The target is a bacterial protein of the YfcL family, or possibly one domain of it. Its site is a largely helical surface on which aromatic and aliphatic side chains lie among many acidic ones.

Target sequence: MQIERAENLLQWLLSEEDCENDDRRFYCSYLIAHTSLAMSDSVSDSNFFSTMAQSLLETLDKDKLSDQDKTGINSLWLEACDL

The binder is a nanobody of 126 residues, numbered sequentially along the chain rather than by an antibody scheme.

Starting sequence: EVQLQASGGGLVQAGGSLRLSCAASGRTSRIKVMAWFRQAPGKEREFVTAIEWSDGSTSYTDSVKGRFTISRDNAKNTVYLEMNSLKPEDTAVYYCATAQYIRGGDVDALHQYAYWGQGTQVTVSS

The two are predicted to dock like this:
């Protein structure tokens, strides 16, 4: 079980995606996509969280997201990291 | 969550044809876009084609335009990829993917897609 925290994070995001708020559902969907890709390349939780952080940094800068969406995604990521 | 099952891959001679299927199950009411990506050995996963669920609008990467056709069957929550005039360069694992949202990016961006199938191998011999 070398990526147990990553698996817990993914399950939490899948559950949170069931919320009524359209923006929060989008933030969950965004993080689920990143999480799935990072897990496929990772051999440990440490490797996973490094990959996630780098992926988010690059993608949030590249994607033409509103400031509100960037803030929401970052806030959700901070929630996820406190799990 | 959405589960995707891709099928229809195989071995075919150059110039031949294949038809791939991707069936969606689970929370399919939230599907907005379904897409095919492919990954050749030693390369990064690349966009092939997408179809928007609401109006059937399609997008294709240039290298497959005119040879590949994406279509959908809403009653079965299934998309199809008709591949004609296949070339050895089309050899890859083909993955279907789905997204509930496309914000700030294009349909060809990997990180727009939260749910992925396991893939199906397509091999085109010269």
């Amino acid at each position: 079980m070398q990526i147990e925290r990553a698996e817990n994070l993914l399950q939490w995001l899948l559950s949170e995606e069931d919320c009524e708020n359209d923006d929060r559902r989008f933030y969950c969907s965004y993080l689920i996509a990143h999480t799935s890709l990072a897990m496929s390349d990772s051999v440990s939780d440490s490797n996973f969280f490094s990959t996630m952080a780098q992926s988010l940094l690059e993608t949030l800068d590249k994607d033409k997201l509103s400031d509100q969406d960037k803030t929401g995604i970052n806030s959700l990521w901070l929630e996820a990291c406190d799990l | 969550e959405v589960q995707l099952q891709a099928s229809g891959g195989g071995l075919v001679q150059a110039g031949g044809s294949l038809r791939l299927s991707c069936a969606a199950s689970g929370r399919t009411s939230r599907i907005k876009v379904m897409a095919w990506f492919r990954q050749a050995p030693g390369k990064e996963r690349e966009f092939v084609t997408a179809i928007e669920w609401s109006d059937g609008s399609t997008s294709y990467t240039d290298s497959v335009k005119g040879r590949f056709t994406i279509s959908r069957d809403n009653a079965k929550n299934t998309v199809y990829l008709e591949m004609n005039s296949l070339k050895p360069e089309d050899t890859a694992v083909y993955y279907c993917a789905t997204a509930q949202y496309i914000r700030g990016g294009d349909v060809d961006a990997l990180h727009q897609y939260a749910y992925w199938g396991q893939g199906t191998q397509v091999t085109v011999s010269s």

All structures and binding effects here are model predictions, and experiments might show something different. Each design is made from, and compared with, the best one so far, called the template. Every mutation is in the binder.

At the start, most contacts come from the binder's CDR3. Tyr101 and Arg103 lie against the target's Phe26, with Arg103 also forming salt bridges to Asp23 and Asp69. Binder His111 rests on target His34, Leu37 and Thr59, and binder Tyr115 meets target Leu14 and Glu17. From CDR1, Arg27 and Arg30 pair with the target's Asp18.

Tyr101→His, in CDR3, is predicted to be beneficial. The tyrosine packs on the target's Arg25 and Phe26 and hydrogen-bonds to Arg25; histidine keeps the packing without the bond. Elsewhere, binder His111 gains contact with target Tyr30, and binder Gln112 with target Phe26, so the smaller ring may let the loop settle more closely. This design becomes the template.

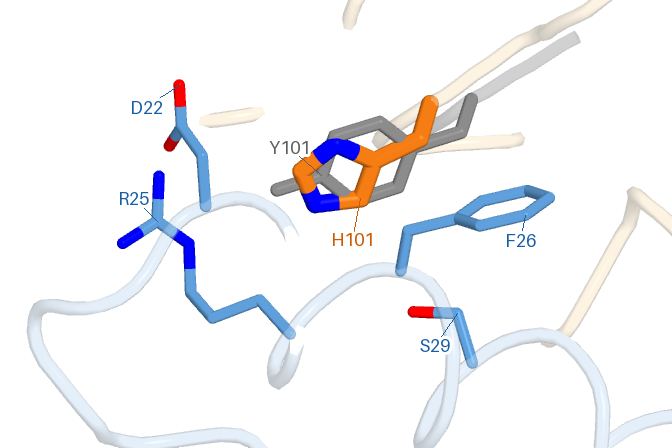
Tyr101→His near Arg25 and Phe26, with the old side chain in gray, the new one in orange and target residues in blue. Throughout, dashed lines are the polar contacts of just the one model drawn; the text counts only contacts that most of the models share.

The CDR3 pair Gly104→Ala and His111→Leu is inferior by the score. In the template, Gly104 only grazes the target's Lys64, while His111 lies against Tyr30, His34, Leu37 and Thr59. The mutant cannot be placed on the target with confidence, so contacts do not explain the loss, and neither mutation is kept.

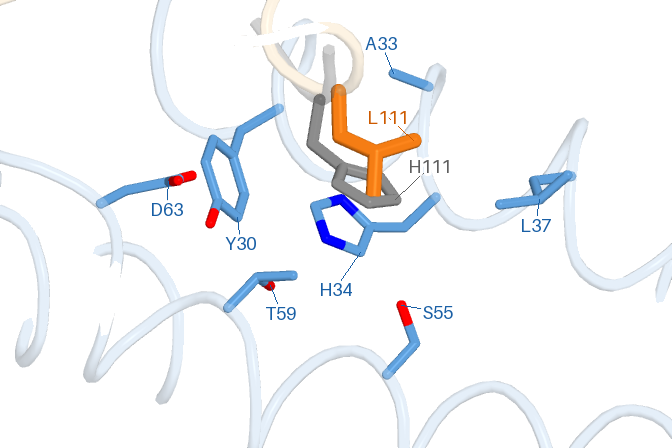
His111→Leu beside the target's Tyr30, His34, Leu37 and Thr59.

Combining Arg27→His in CDR1 with His101→Arg in CDR3 is predicted to be neutral. Position 27 gives up its salt bridge to the target's Asp18, while the new Arg101 forms one with Asp22 and still packs on Phe26. One ion pair may simply compensate for the other. The template stays as it is.

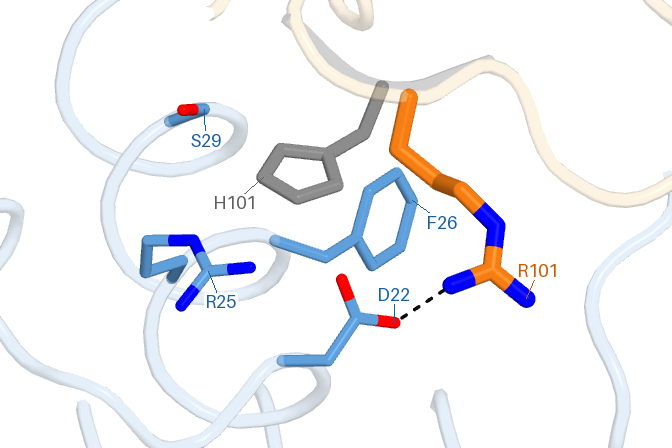
His101→Arg near the target's Asp22, Arg25 and Phe26.

Together, Arg27→Lys, Ala109→Pro and Tyr115→Glu are expected to hurt, and they are dropped. No reliable complex emerges. Proline would constrain CDR3 where Ala109 brushes the target's Asp63, and Glu115 would put a negative charge where tyrosine hydrogen-bonds to the target's Glu17. Lysine preserves the charge that faces Asp18, but the three effects cannot be separated.

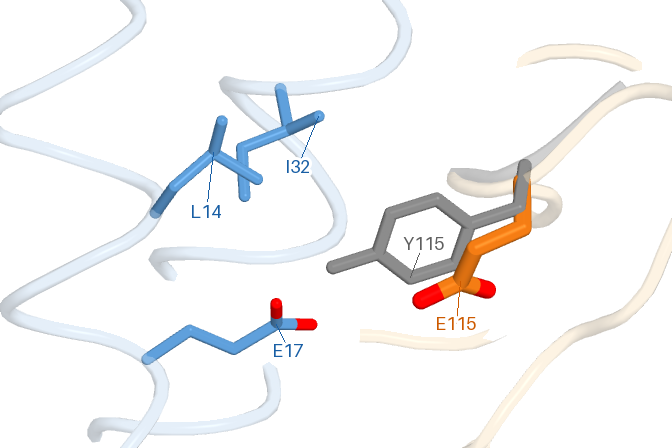
Tyr115→Glu with the target's Leu14, Glu17 and Ile32.

A design carrying Gln100→Asn, Arg103→Lys and Asp106→Tyr, all in CDR3, is far inferior by the score. Its binding mode is uncertain. In the template, Gln100 hardly meets the target's Glu17 and Asp106 rests on Lys64, whereas Arg103 bridges Asp23 and Asp69, packs on Phe26 and hydrogen-bonds to the backbone of Asp22. Lysine lacks the broad, flat guanidinium group that can serve several partners at once, which is one possible cause.

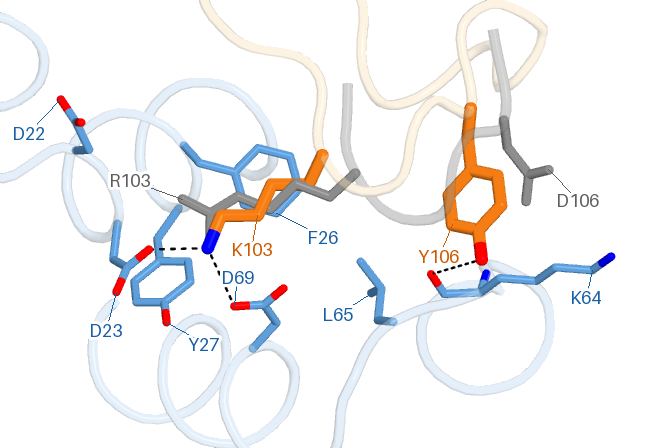
Arg103→Lys and Asp106→Tyr near the target's Asp23, Phe26, Lys64 and Asp69.

Tyr115→Arg alone is expected to make little difference. Tyrosine packs on the target's Leu14 and Glu17 and hydrogen-bonds to the latter; arginine replaces these contacts with a salt bridge to Glu17. The binder's framework residue Glu1 also leaves Leu14. The ion pair appears to make up for the lost packing and no more, and the template keeps its tyrosine.

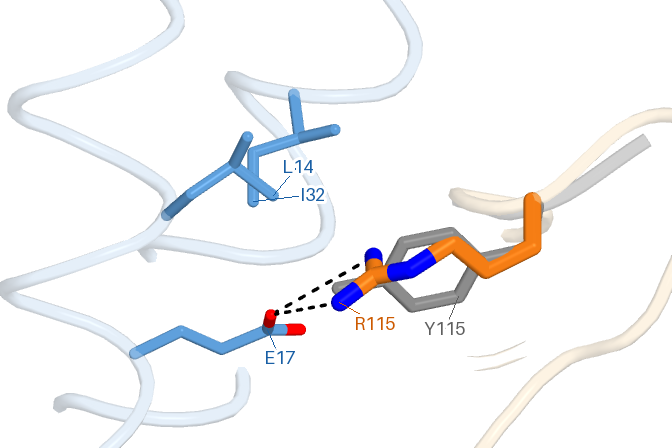
Tyr115→Arg next to the target's Leu14 and Glu17.

The combination of Arg27→Lys, Arg103→Glu and Asp106→Asn is predicted to be strongly deleterious and is set aside. The model finds no dependable placement for it. Glu103 would bring a carboxylate to the target's Asp23 and Asp69, turning attraction into repulsion, while Asn106 removes a negative charge beside Lys64. The charge reversal is the likeliest cause, though it is not tested alone.

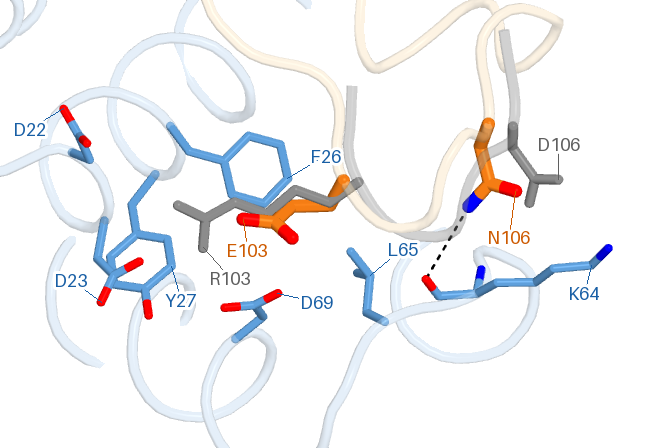
Arg103→Glu and Asp106→Asn near the target's Asp23, Lys64 and Asp69.

With Tyr115→Ile, the design is inferior by the score. Isoleucine makes no lasting contact with the target, so both the packing on Leu14 and the hydrogen bond to Glu17 disappear. The salt bridge from binder Arg27 to target Asp18 goes too. Since arginine is tolerated here, position 115 seems to need a long side chain that can donate a hydrogen bond to Glu17; hydrophobicity alone does not suffice.

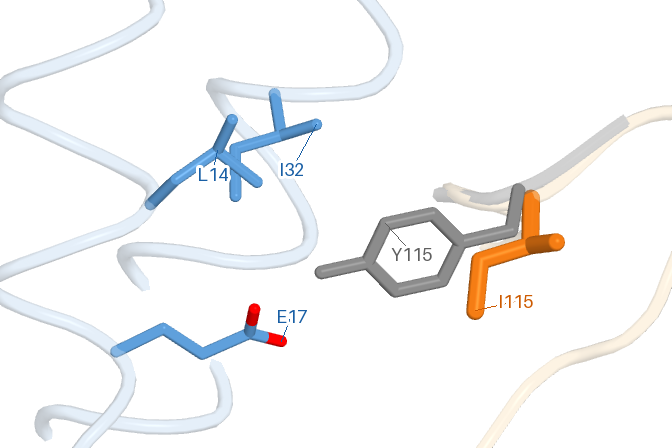
Tyr115→Ile with the target's Leu14, Glu17 and Ile32.

Arg27→Lys paired with Gln112→Phe is expected to help. Lysine maintains the salt bridge to the target's Asp18. In CDR3, Gln112 touches the target's Phe26 and Tyr30, and phenylalanine extends that packing to Asp63 and Leu65. An aromatic ring suits this largely nonpolar patch and plausibly supplies the gain, although the two mutations are judged together. Both enter the template.

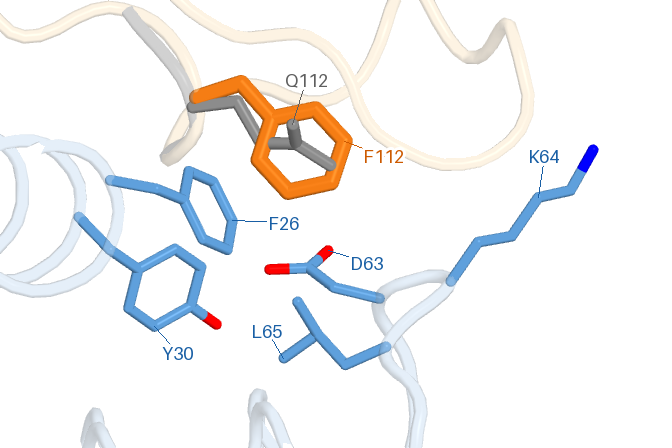
Gln112→Phe among the target's Phe26, Tyr30, Asp63 and Leu65.

Gly104→Asp with Asp106→Gln is expected to hurt badly. Asp104 finds no stable partner, and Gln106 leaves the target's Lys64 to pack on Leu65 and hydrogen-bond to the backbone of Asp63. Meanwhile, binder Phe112 loses its contacts with Tyr30 and Asp63. Moving the negative charge along the loop may disturb its fit over the aromatic patch. The pair is discarded.

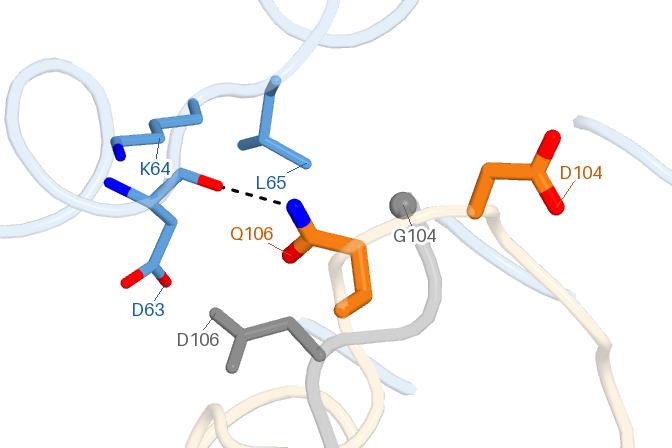
Asp106→Gln and Gly104→Asp near the target's Asp63, Lys64 and Leu65.

The triple mutant Arg103→Gly, Asp106→Leu and Phe112→Leu ranks as far inferior by the score. It yields no trustworthy complex. The mutations remove the side chain that bridges the target's Asp23 and Asp69, the carboxylate beside Lys64, and the ring that lies on Phe26 and Tyr30. Any of these losses could matter, and the template retains all three residues.

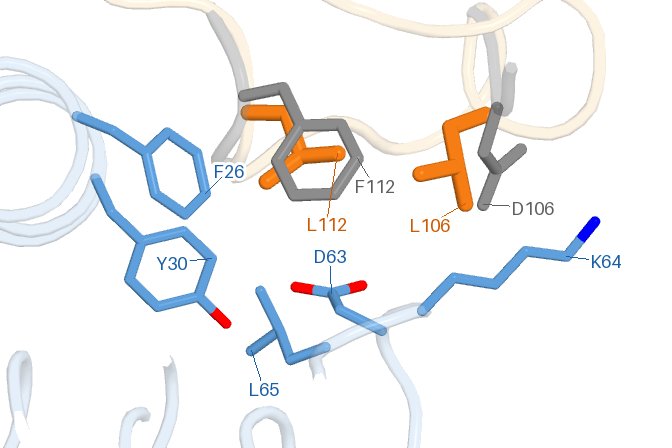
Phe112→Leu and Asp106→Leu, laid onto the template's pose, near the target's Phe26, Tyr30, Lys64 and Leu65.

Tyr113→Leu and Tyr115→Val are jointly predicted to be highly deleterious, and neither is adopted. The binder's position on the target becomes uncertain. Valine, like isoleucine, offers no hydrogen bond to the target's Glu17. Tyr113 has only a glancing contact with the target's Ala33, so any cost of replacing it may lie in the structure of the loop itself.

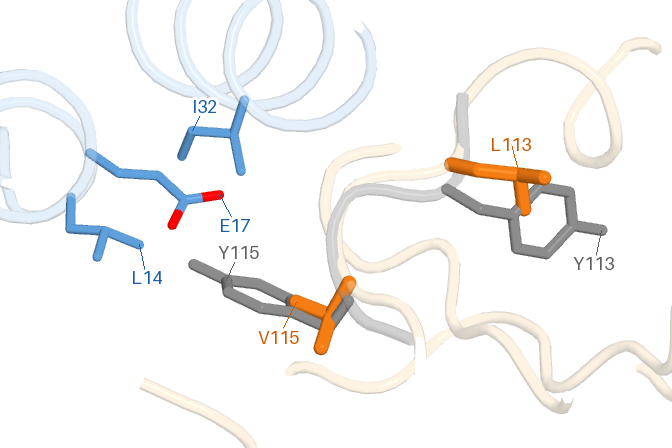
Tyr115→Val and Tyr113→Leu, laid onto the template's pose, with the target's Leu14, Glu17 and Ile32.

Introducing Gly104→Pro and Tyr115→Asn is expected to hurt severely. Without a credible model of the complex, the reasons are conjectural. Proline restricts the backbone where flexible glycine skims the target's Lys64, and asparagine, although a hydrogen-bond donor, may be too short to reach Glu17 or cover Leu14. The template is unchanged.

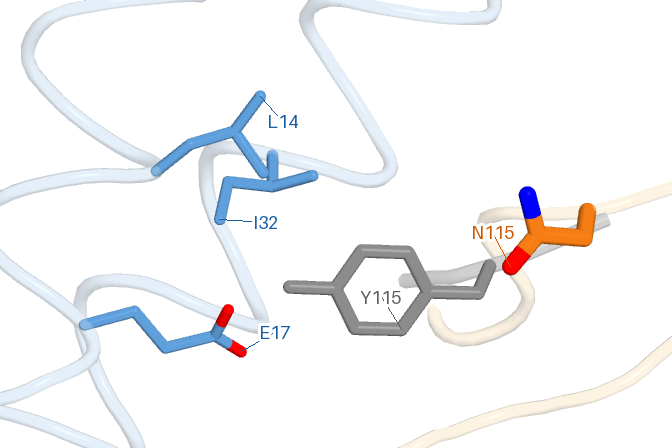
Tyr115→Asn near the target's Leu14 and Glu17.

For Arg30→His in CDR1 with Ala114→Gly in CDR3, the predicted effect is strongly deleterious. Histidine still packs on the target's Arg25 and eases the meeting of two positive charges there, which ought to be favorable. However, the methyl group of Ala114 sits on the target's Ser29 and Ile32, which glycine scarcely reaches. Lost packing and a looser backbone may be responsible, but Arg30 could also matter on this acidic surface. Both original residues stay.

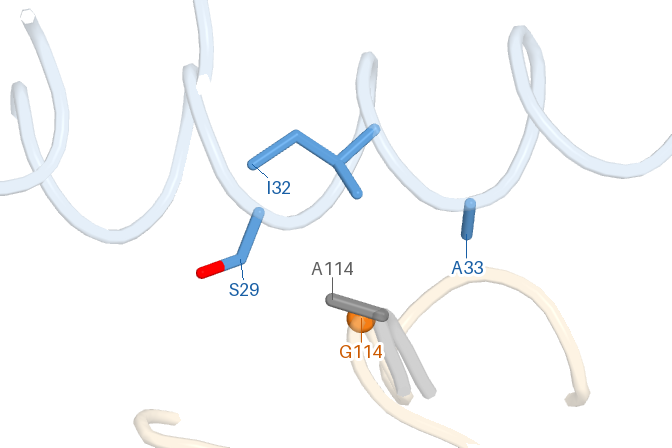
Ala114→Gly facing the target's Ser29, Ile32 and Ala33.

Gly104→Arg together with Ala109→Asp proves inferior by the score. Arg104 packs on the target's Phe26 and Tyr30, hydrogen-bonds to His34 and forms a salt bridge with Asp63. Asp109 pairs with the target's Lys62 but lies close to the like charge of Asp63, and binder Asp106 loses its contact with Lys64. Repulsion and the cost of burying charged groups may outweigh the new contacts, and the pair is not retained.

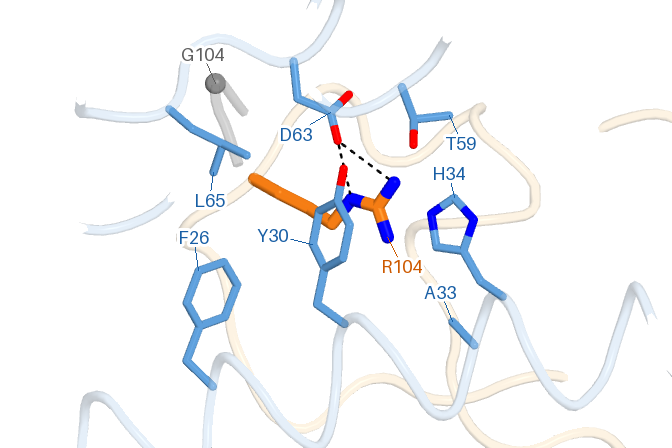
Gly104→Arg, with the old binder laid onto the new pose, among the target's Phe26, Tyr30, His34 and Asp63.

Gly104→Ala and His111→Leu, applied to the present template, are predicted to be beneficial. Where glycine only skirts the target's Lys64, alanine packs on Phe26, Tyr30 and Leu65. Leu111 trades histidine's contacts with Tyr30, Ala33, His34 and Thr59 for a compact fit on His34 and Leu37, and binder Asp106 leaves Lys64. The same pair was unfavorable before Lys27 and Phe112 were present, so its value appears to depend on context, perhaps because Phe112 helps position the loop on this patch. This design is the new template.

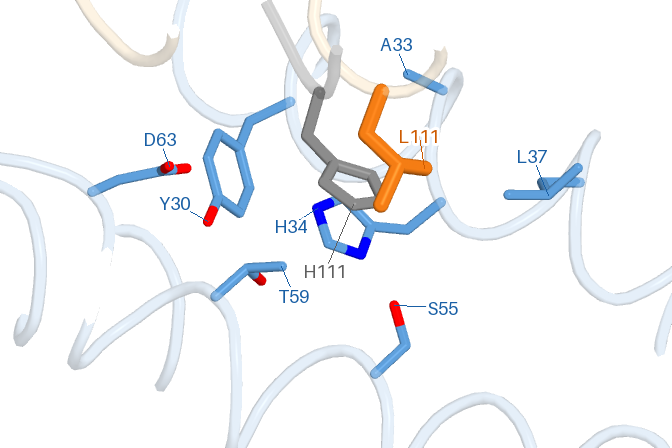
His111→Leu beside the target's Tyr30, Ala33, His34 and Leu37.

Val33→Ala in CDR1, Asp55→Ser in CDR2 and Ala109→Ser in CDR3 give a design that is superior by the score. None of these positions touches the target consistently, before or after, so contacts do not account for the gain. Removing a negative charge may suit an acidic target, or the loops may be subtly reshaped. All three are carried forward.

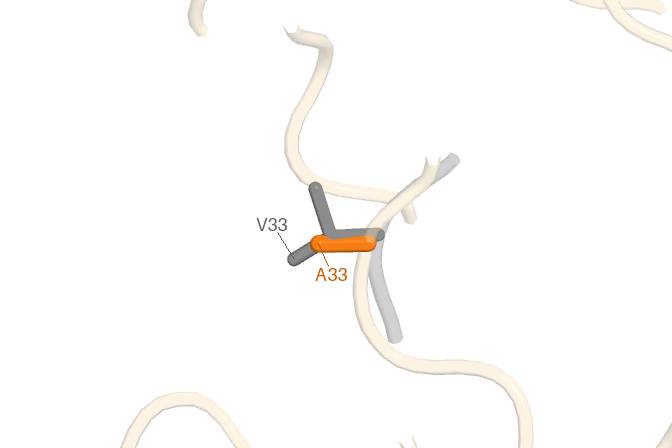
Val33→Ala, with no target residue close enough to be drawn.

The CDR3 mutations Gly105→Leu, Leu111→Phe and Tyr115→Ser are expected to hurt greatly. The binder shifts on the target. Phe111 spreads over the target's Tyr30, Ala33, His34, Leu37 and Thr59, but Leu105 loses glycine's backbone hydrogen bond to Asp63, and Ser115 reaches neither Leu14 nor Glu17. Broader packing at one position apparently cannot offset the loss of two polar anchors, though the larger ring may itself contribute to the shift. The template stands.

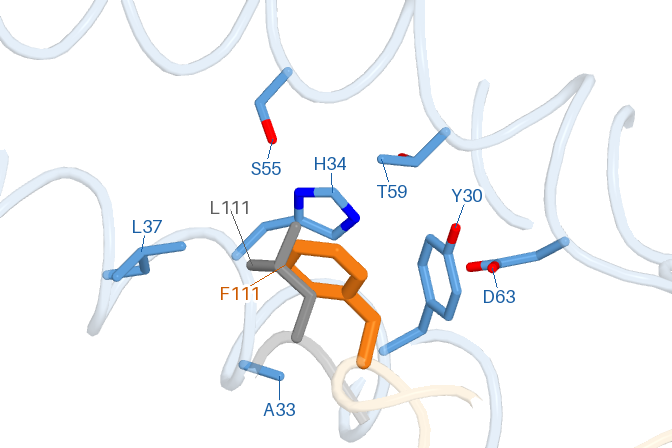
Leu111→Phe against the target's Tyr30, Ala33, His34, Leu37 and Thr59.

The best design overall carries Arg27→Lys, Val33→Ala, Asp55→Ser, Tyr101→His, Gly104→Ala, Ala109→Ser, His111→Leu and Gln112→Phe. It is far superior to the starting nanobody by the score, and its interface is predicted with confidence.

Final sequence: EVQLQASGGGLVQAGGSLRLSCAASGKTSRIKAMAWFRQAPGKEREFVTAIEWSSGSTSYTDSVKGRFTISRDNAKNTVYLEMNSLKPEDTAVYYCATAQHIRAGDVDSLLFYAYWGQGTQVTVSS

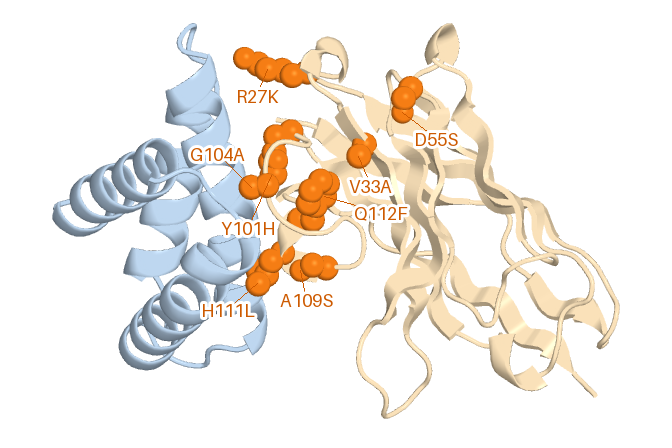
The whole final complex, with the target in pale blue, the binder in pale orange and the side chains that differ from the start as orange spheres.

For this target, the predictions favor a CDR3 that covers the nonpolar center of the site, flanked by positive charges and hydrogen-bond donors facing the acidic residues. Around the target's Phe26, they favor histidine at binder position 101 and a small alanine at 104. Alanine 104 and leucine 111 are favored as a pair, and only in the background containing Lys27 and Phe112, although Phe112 is not among the steady contacts of the final complex. Binder Leu110 and Leu111 cover the target's Leu37, binder Ala114 sits on Ile32, and binder Gly105 makes a backbone hydrogen bond to Asp63.

Among the polar contacts, the predictions favor arginine at 103 for the target's Asp23 and Asp69, and basic residues at 27 and 30 for Asp18. The case for Arg103 is tied to Asp106, since every design that replaces the arginine also replaces the aspartate, and both are best retained. Position 115 calls for a long donor to the target's Glu17, either tyrosine or arginine. The changes to avoid are short or purely aliphatic side chains at 115, new carboxylates facing the target's acidic residues, and proline or charged groups at 104, bearing in mind that most of these were tested alongside other mutations.